Client: The target is a HicA family addiction module toxin from Candidatus Peregrinibacteria.

Target sequence: MPDFPEVPQERAARAFERLGFTVDRNKGKGGHYKVYGPSGKFTILPSHLRAKGLRCNIAKFIEREDVSLEAFREEL

Starting minibinder: QDRLEQFEMNVFEEFIEIVQERNSPELEEFMDEFMDTYEEAAEALDEGDYELFYSLVEQLISQLRERLEDDDAEAIIQIIRKYLQ

Backbone model:
Amino acid sequence: MPDFPEVPQERAARAFERLGFTVDRNKGKGGHYKVYGPSGKFTILPSHLRAKGLRCNIAKFIEREDVSLEAFREEL
Amino acid sequence: QDRLEQFEMNVFEEFIEIVQERNSPELEEFMDEFMDTYEEAAEALDEGDYELFYSLVEQLISQLRERLEDDDAEAIIQIIRKYLQ
């Protein structure tokens, strides 16, 4: 199972941006961020990353955009 | 056990794929509400609180049927049920 760390939302958002993703911080209600990969596909970055399944989904999204989790961790 | 773990890993991703594919304002608007309930269900599952988990899944299904057109709601309900059997 991919392992995505428990980090603050804004730290994850900045890491995404350094790796070429686009983060829309002002879409929707409830403080969720919308994260677009280079392919144009997106996921939701919630304000809290406590649930293991959500972290796994985000890790899978990163890898499907051809970015290693190691590269992502280096930008945190 | 394996199916519940796959629920945690896959239901959200498959939901997002439908949202992106259908490009529907109703699905986009519902996405925040889905996230709130799904997140609680995933946390309940992590804690082993299966009674709460199934109650939150029923809440998800009810919200889908109330907020979405029948075709959209059924597509997402089938994703949910795929991992609960």
């Amino acid at each position: 199972m991919p392992d995505f760390p428990e980090v603050p939302q804004e730290r994850a958002a900045r890491a995404f941006e350094r790796l070429g993703f686009t983060v829309d911080r002002n879409k929707g209600k409830g403080g969720h961020y919308k994260v677009y990969g280079p392919s144009g596909k997106f996921t939701i970055l919630p304000s809290h990353l406590r649930a293991k399944g959500l972290r796994c989904n985000i890790a899978k999204f990163i890898e499907r955009e051809d970015v290693s989790l190691e590269a992502f961790r280096e930008e945190l | 056990q394996d199916r519940l773990e796959q629920f945690e890993m896959n239901v959200f991703e498959e939901f997002i794929e439908i949202v992106q594919e259908r490009n529907s304002p109703e699905l986009e608007e519902f996405m925040d509400e889905f996230m709130d309930t799904y997140e609680e269900a995933a946390e309940a599952l992590d804690e082993g609180d299966y009674e709460l988990f199934y109650s939150l899944v029923e809440q998800l299904i009810s919200q889908l049927r109330e907020r979405l057109e029948d075709d959209d709601a059924e597509a997402i309900i089938q994703i949910i049920r795929k991992y609960l059997q």

Consultant: All structures and outcomes here are computed, and none has been checked by experiment.

Client: What happens in the first trial, with Q20→R, D32→W and D36→F in the binder?

Consultant: Predicted affinity is essentially unchanged, so the starting design remains the reference. R20 still lies against target K41 and F42 but loses glutamine's hydrogen bonds to the backbone of G40 and F42. On helix 2, W32 trades hydrogen bonds for broad packing over the target's K27 to K29, H32, K34 and I44, and F36 settles against K29, G30 and H32. The added packing may offset the lost polar bonds.

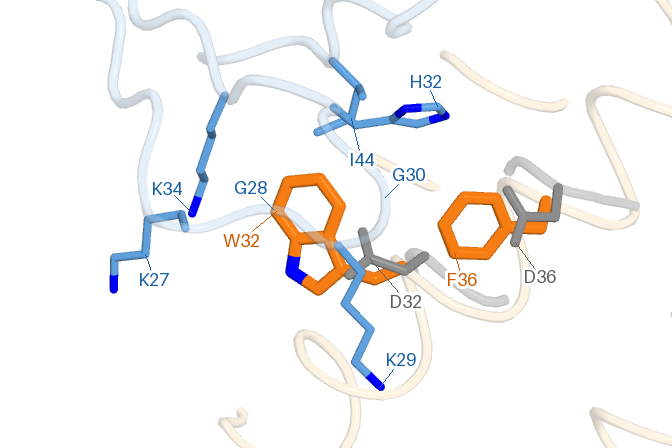
D32→W and D36→F near target K29, H32 and K34, with old side chains gray, new ones orange and target residues blue. These views use one predicted model apiece and draw its polar contacts as dashes; the text counts only contacts that most of the models share.

Client: And F12→Q, E28→H and M31→I?

Consultant: The modelled interface improves, and this becomes the reference. On helix 1, F12 packed against target I44, L54 and N57, whereas Q12 hydrogen-bonds to T43, N57 and the I44 backbone. H28 exchanges a salt bridge with target K34 for packing on F42, and I31 keeps methionine's contacts with F42 and I44. An amide plausibly suits the polar groups beside that hydrophobic patch, though no change is tested alone.

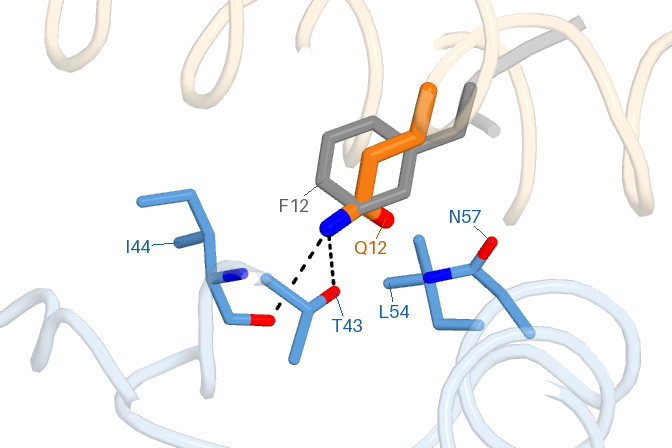
F12→Q beside target T43, I44, L54 and N57.

Client: What about E8→K, E13→H and E43→Q?

Consultant: Predicted affinity falls sharply, and no reliable binding arrangement emerges. In the reference, E8 hydrogen-bonds to the backbone of target K52 and G53, E13 forms salt bridges with K60 and R64, and E43 only grazes the target. Removing these acids and adding a lysine probably sits badly with such a positive surface.

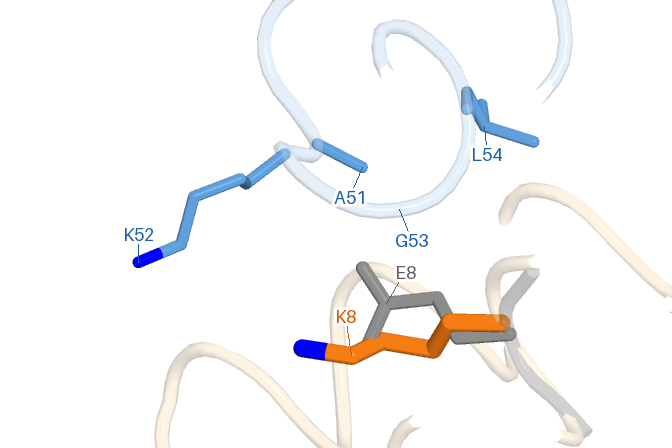
E8→K beside target A51, K52, G53 and L54.

Client: How do N10→S, I31→V and E43→H fare?

Consultant: They give a poorer predicted binder. S10 loses asparagine's hydrogen bond to target K60, and the binder's Q12 lets go of T43. V31 still reaches target F42 and I44 and adds K34, while H43 gains a hydrogen bond to R50. The losses on helix 1 may outweigh these additions.

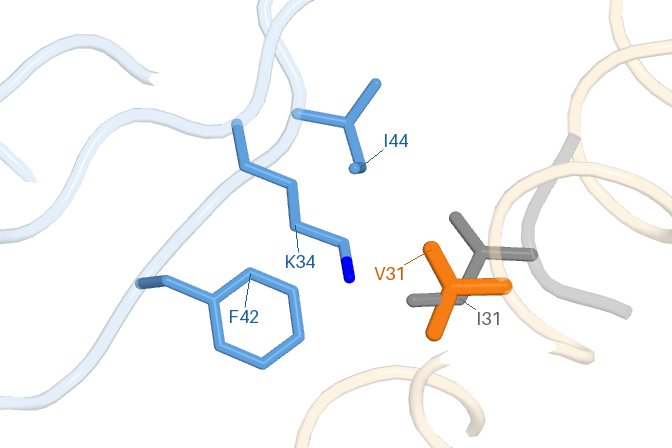
I31→V with target K34, F42 and I44.

Client: Suppose we take N10→T, Q20→A and E39→P?

Consultant: That is a large predicted loss, with no trustworthy placement of the binder. Alanine cannot make Q20's hydrogen bonds to the target backbone, and threonine may not reach target K60. Proline removes E39's bond to target H32 and could also distort helix 2 where it meets P46 and L54.

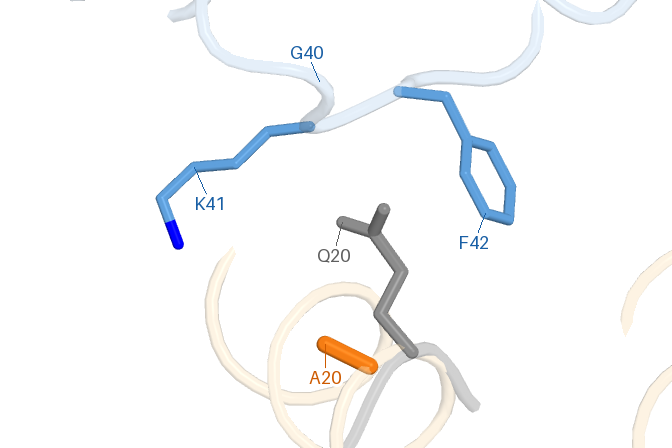
Q20→A near target G40, K41 and F42, with the variant overlaid on the earlier design's pose.

Client: What comes of Q1→H, M9→N and I18→L?

Consultant: The modelled interface is about as good as before, and the reference stays. Binder positions 1 and 18 make no lasting contact with either side chain. N9 loses methionine's packing on target M1 but keeps C56 and the backbone hydrogen bond to K60, which may be why a polar residue is tolerated.

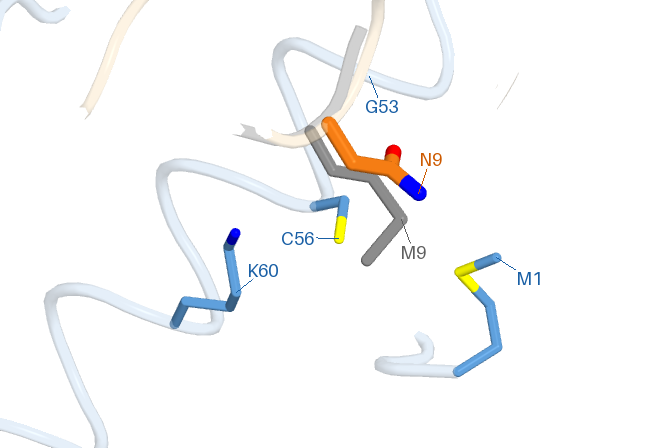
M9→N with target M1, G53, C56 and K60.

Client: And E8→M, Q12→E, E13→S and I16→E?

Consultant: The modelled interface deteriorates severely, leaving no dependable pose. I16 rested on target F42, so glutamate would put a charge against an aromatic ring. E12 cannot donate hydrogen bonds as Q12 did, and the polar contacts of the binder's E8 and E13 are given up too. Even a positive target probably disfavors acids at its hydrophobic patch.

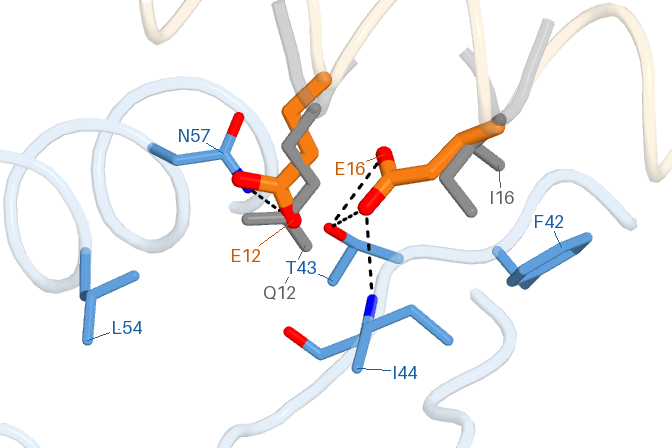
Q12→E and I16→E near target F42, T43, I44, L54 and N57.

Client: Where do E13→A, Q20→H and E43→W lead?

Consultant: Predicted affinity falls. A13 has no salt bridges to target K60 and R64, and H20 merely brushes G40 and K41, where glutamine bonded to the backbone and packed on F42. W43 now leans on target R50, but apparently this does not make up for the looser hold of helix 1.

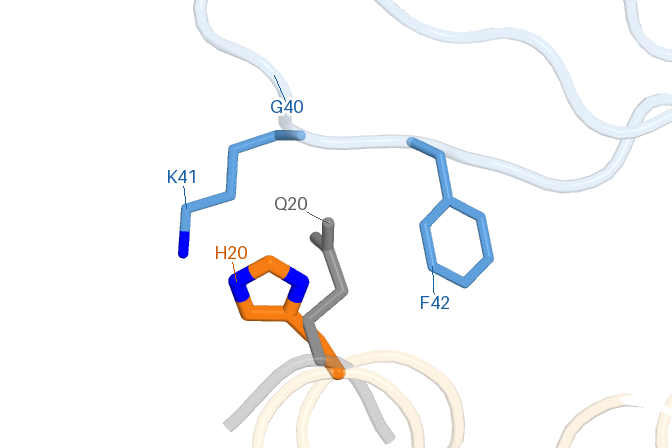
Q20→H beside target G40, K41 and F42.

Client: What about M9→A, D36→S and A42→Q?

Consultant: The result is a much poorer predicted binder. A9 touches target G53 in place of M1 and C56, and its backbone bond moves from K60 to N57. S36 loses aspartate's hydrogen bond to target H32, and Q42 finds no steady partner. The binder's N10 and Q12 also lose hydrogen bonds, suggesting that helix 1 shifts.

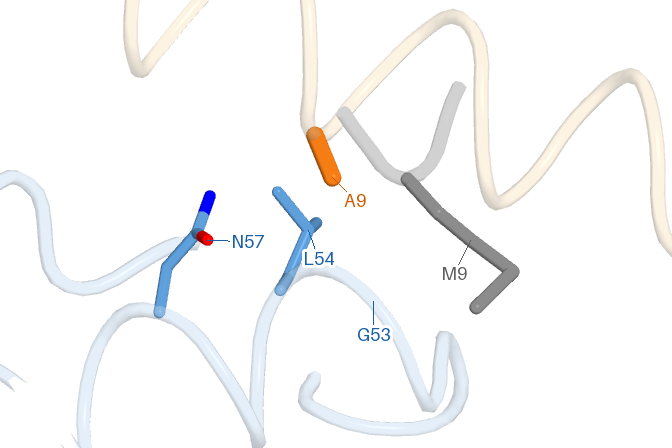
M9→A near target G53, L54 and N57, with the old binder overlaid on the new pose.

Client: How about E8→Y, E13→S and I31→L?

Consultant: These bring a predicted loss. Y8 keeps contact with target G53 without glutamate's hydrogen bonds to the backbone, and S13 no longer reaches K60 or R64. L31 covers target F42 and I44 as isoleucine did. The binder's Q12 and D32 also shed hydrogen bonds, so polar contacts seem to be lost with little in return.

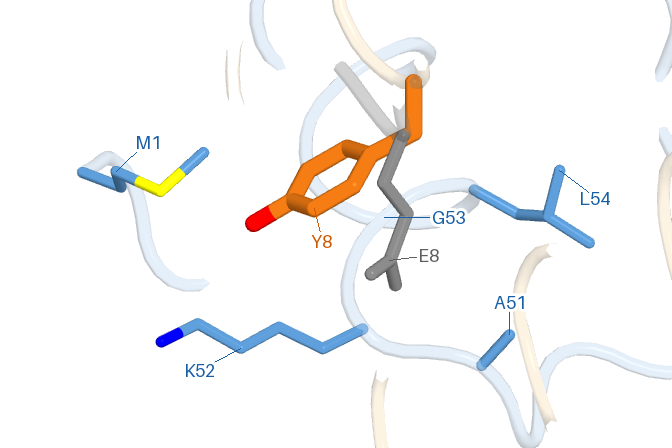
E8→Y among target M1, A51, K52, G53 and L54.

Client: What do M9→F, Q20→W and M35→Q do?

Consultant: The modelled interface deteriorates. F9 spreads onto target K52 and G53, but its neighbors N10 and Q12 lose hydrogen bonds. W20 retains only target K41, giving up F42 and the backbone bonds. Q35 meets target H32 and I44 as methionine did, though with a more polar side chain. Bulky rings may add contact while disturbing the helix's fit.

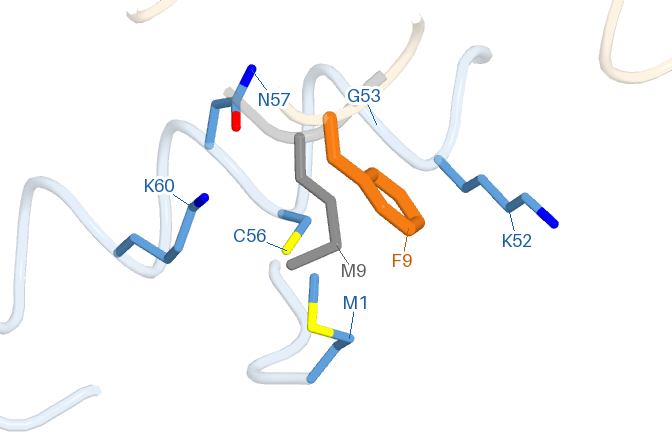
M9→F against target M1, K52, G53, C56, N57 and K60.

Client: And M9→D, N10→W and I16→M?

Consultant: Predicted affinity drops steeply, and the binder has no convincing position. D9 puts a charge where methionine packed on target M1 and C56, W10 replaces the asparagine bonded to K60, and M16 alters the side chain resting on F42. Asparagine was tolerated at binder position 9, so polarity alone is an unlikely explanation.

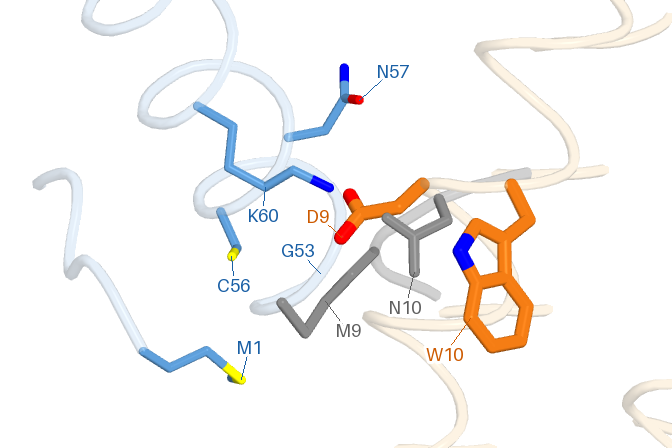
M9→D and N10→W near target M1, C56, N57 and K60, with the variant overlaid on the earlier design's pose.

Client: What follows from E39→R, A42→L, E43→Q and E47→D?

Consultant: A large predicted loss follows, again without a credible pose. Of these binder residues, only E39 had substantial contacts, bonding to target H32 and packing on P46 and L54. Arginine reverses that charge against a basic target, making it a reasonable suspect, though L42 could also crowd the surface.

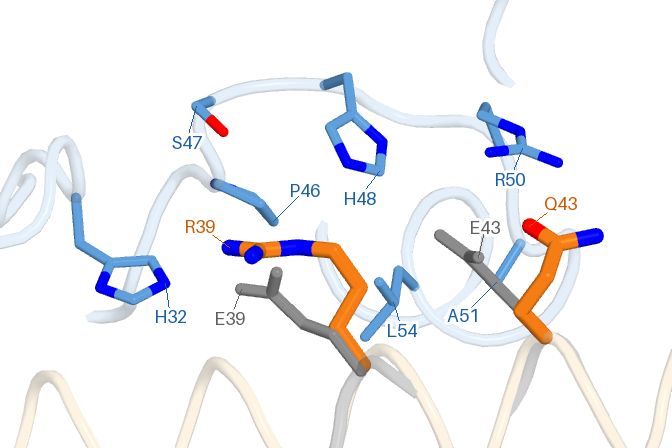
E39→R and E43→Q near target H32, P46, R50 and L54, with the variant overlaid on the earlier design's pose.

Client: What about I16→M, I31→E and E43→D?

Consultant: This is a far poorer predicted binder, with no reliable docking. I16 and I31 both covered target F42, and I31 also covered I44, while E43 contributed little contact. Valine and leucine preserved the packing at binder position 31, whereas glutamate would probably bury a charge there. M16 may share the blame.

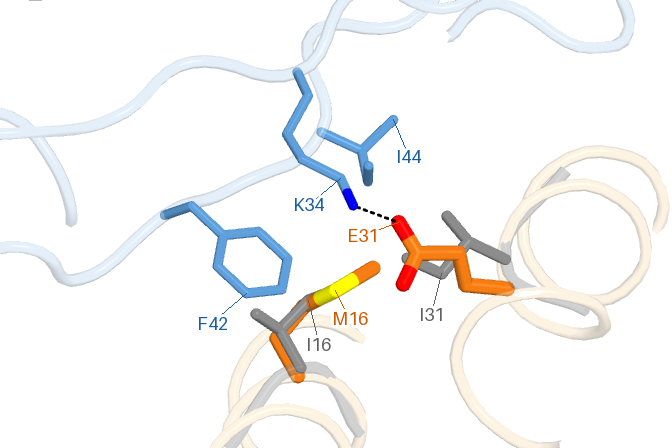
I31→E and I16→M with target K34, F42 and I44.

Client: How do E5→V, Q12→I, E13→Q and Y38→F turn out?

Consultant: Predicted affinity rises greatly, making this the reference. E5 had no steady partner, but V5 packs on target M1, K52 and C56. I12 replaces hydrogen bonds with packing on target L54 and N57, and F38 keeps tyrosine's contact with L54. Q13 gives up the salt bridges to target K60 and R64, so those are dispensable here. Wider nonpolar contact along the target's helix is a plausible reason for the gain.

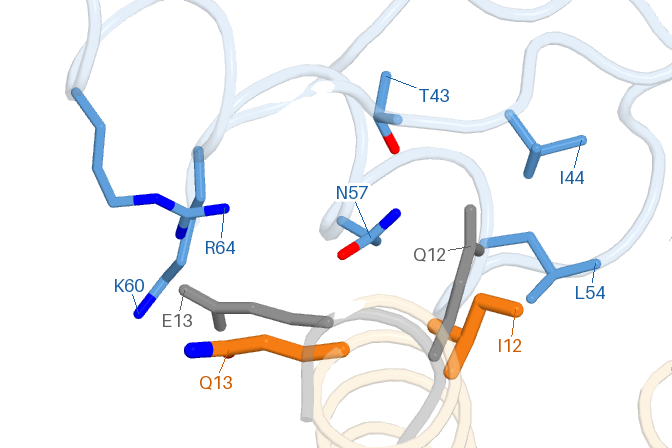
Q12→I and E13→Q near target I44, L54, N57, K60 and R64.

Client: And Q6→N, V19→F and H28→F?

Consultant: The modelled interface deteriorates markedly. N6 retains little of glutamine's contact with target M1. F19 adds target K34 to valine's contact with F42, while F28 moves off F42 toward K27 and loses histidine's hydrogen bond to K34. The binder's I31 also leaves target F42, suggesting that the new rings crowd this patch.

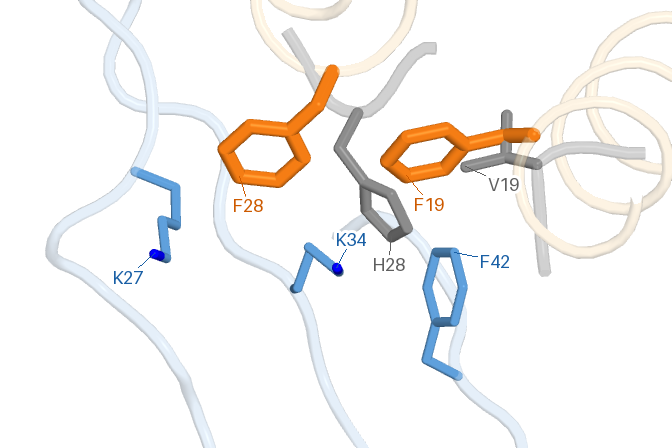
H28→F and V19→F around target K27, K34 and F42.

Client: What happens with Q6→H, D32→E and D46→S?

Consultant: Predicted affinity falls a long way. H6 still touches target M1, but S46 loses aspartate's bond to the K52 backbone. D32 hydrogen-bonded to target N26, G30 and H32, whereas the longer E32 turns to K27 and forms a salt bridge with K34. The binder's I16 comes off target I44, and I31 off both F42 and I44, so the new bridge may accompany a poorer overall seating.

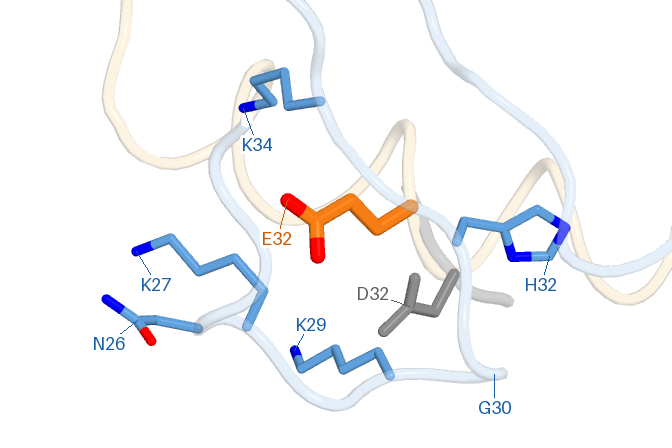
D32→E among target N26, K27, K29, G30, H32 and K34.

Client: What about E8→V, I12→Q and Q59→K?

Consultant: They give a predicted gain and are carried into the reference. V8 trades a hydrogen bond to target G53 for packing on both G53 and L54. Q12 keeps contact with target L54 and hydrogen-bonds to N57, while binder position 59, on helix 3, stays clear of the target. The binder's F15 also reaches target I44, and Q13 bonds to R64. Valine and glutamine may complement each other, but their effects are not separated.

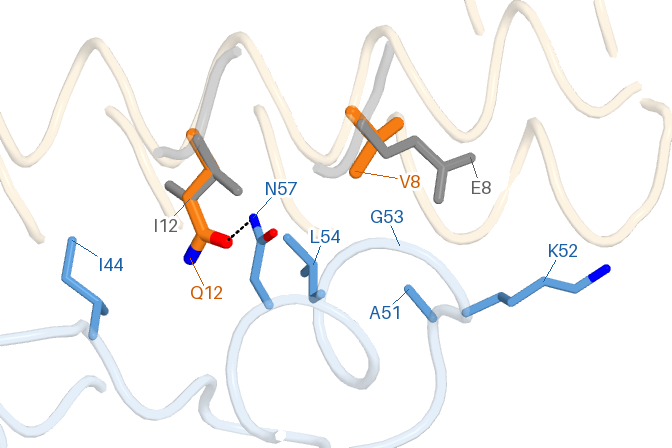
E8→V and I12→Q near target I44, G53, L54 and N57.

Client: And Q1→H, E29→D and R67→H?

Consultant: The variant is a poorer predicted binder. None of these positions holds a steady target contact before or after. The binder's E39 loses a hydrogen bond to the backbone of target S47, but the contacts do not explain how these changes cause the loss.

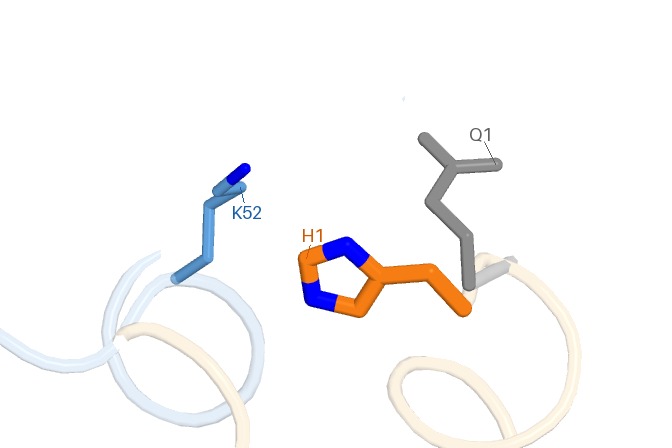
Q1→H with target K52.

Client: Which design is best overall?

Consultant: The reference produced by E8→V, I12→Q and Q59→K is a far better predicted binder than the start, with a confidently modelled interface. Altogether it carries E5→V, E8→V, F12→Q, E13→Q, E28→H, M31→I, Y38→F and Q59→K.

Final sequence: QDRLVQFVMNVQQEFIEIVQERNSPELHEFIDEFMDTFEEAAEALDEGDYELFYSLVEKLISQLRERLEDDDAEAIIQIIRKYLQ

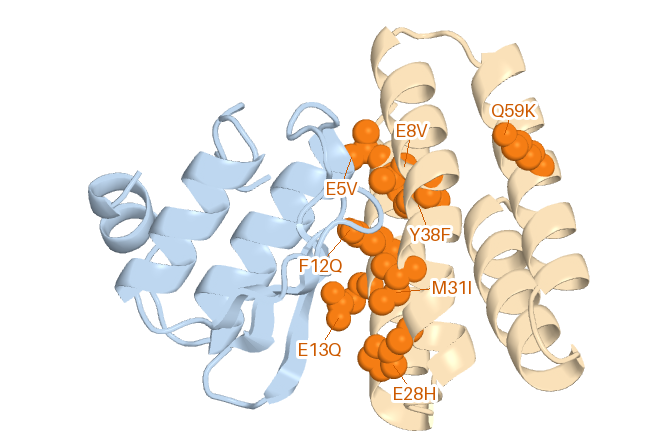
The whole final complex, with the target pale blue, the binder pale orange and side chains that differ from the start as orange spheres.

Client: So what does this target want from a binder?

Consultant: The predictions favor nonpolar cover of two target regions. The strand residues F42 and I44 are covered by the binder's F15, I16, V19, I31 and M35. The helix from K52 to N57 is met by the binder's V5, V8, M9 and F38, with either glutamine or isoleucine at position 12.

Around these, they favor well-placed polar groups: binder Q20 for the target backbone at G40 and F42, H28 for K34, D32 for N26 and H32, E39 for H32 and the S47 loop, and D46 for the K52 backbone. Salt bridges from binder position 13 are optional.

Since every trial combines changes, the warnings are inferences. The predictions disfavor acids at binder positions 16 and 31, positive charge at 8 or 39, proline in helix 2, and added aromatic bulk around target F42.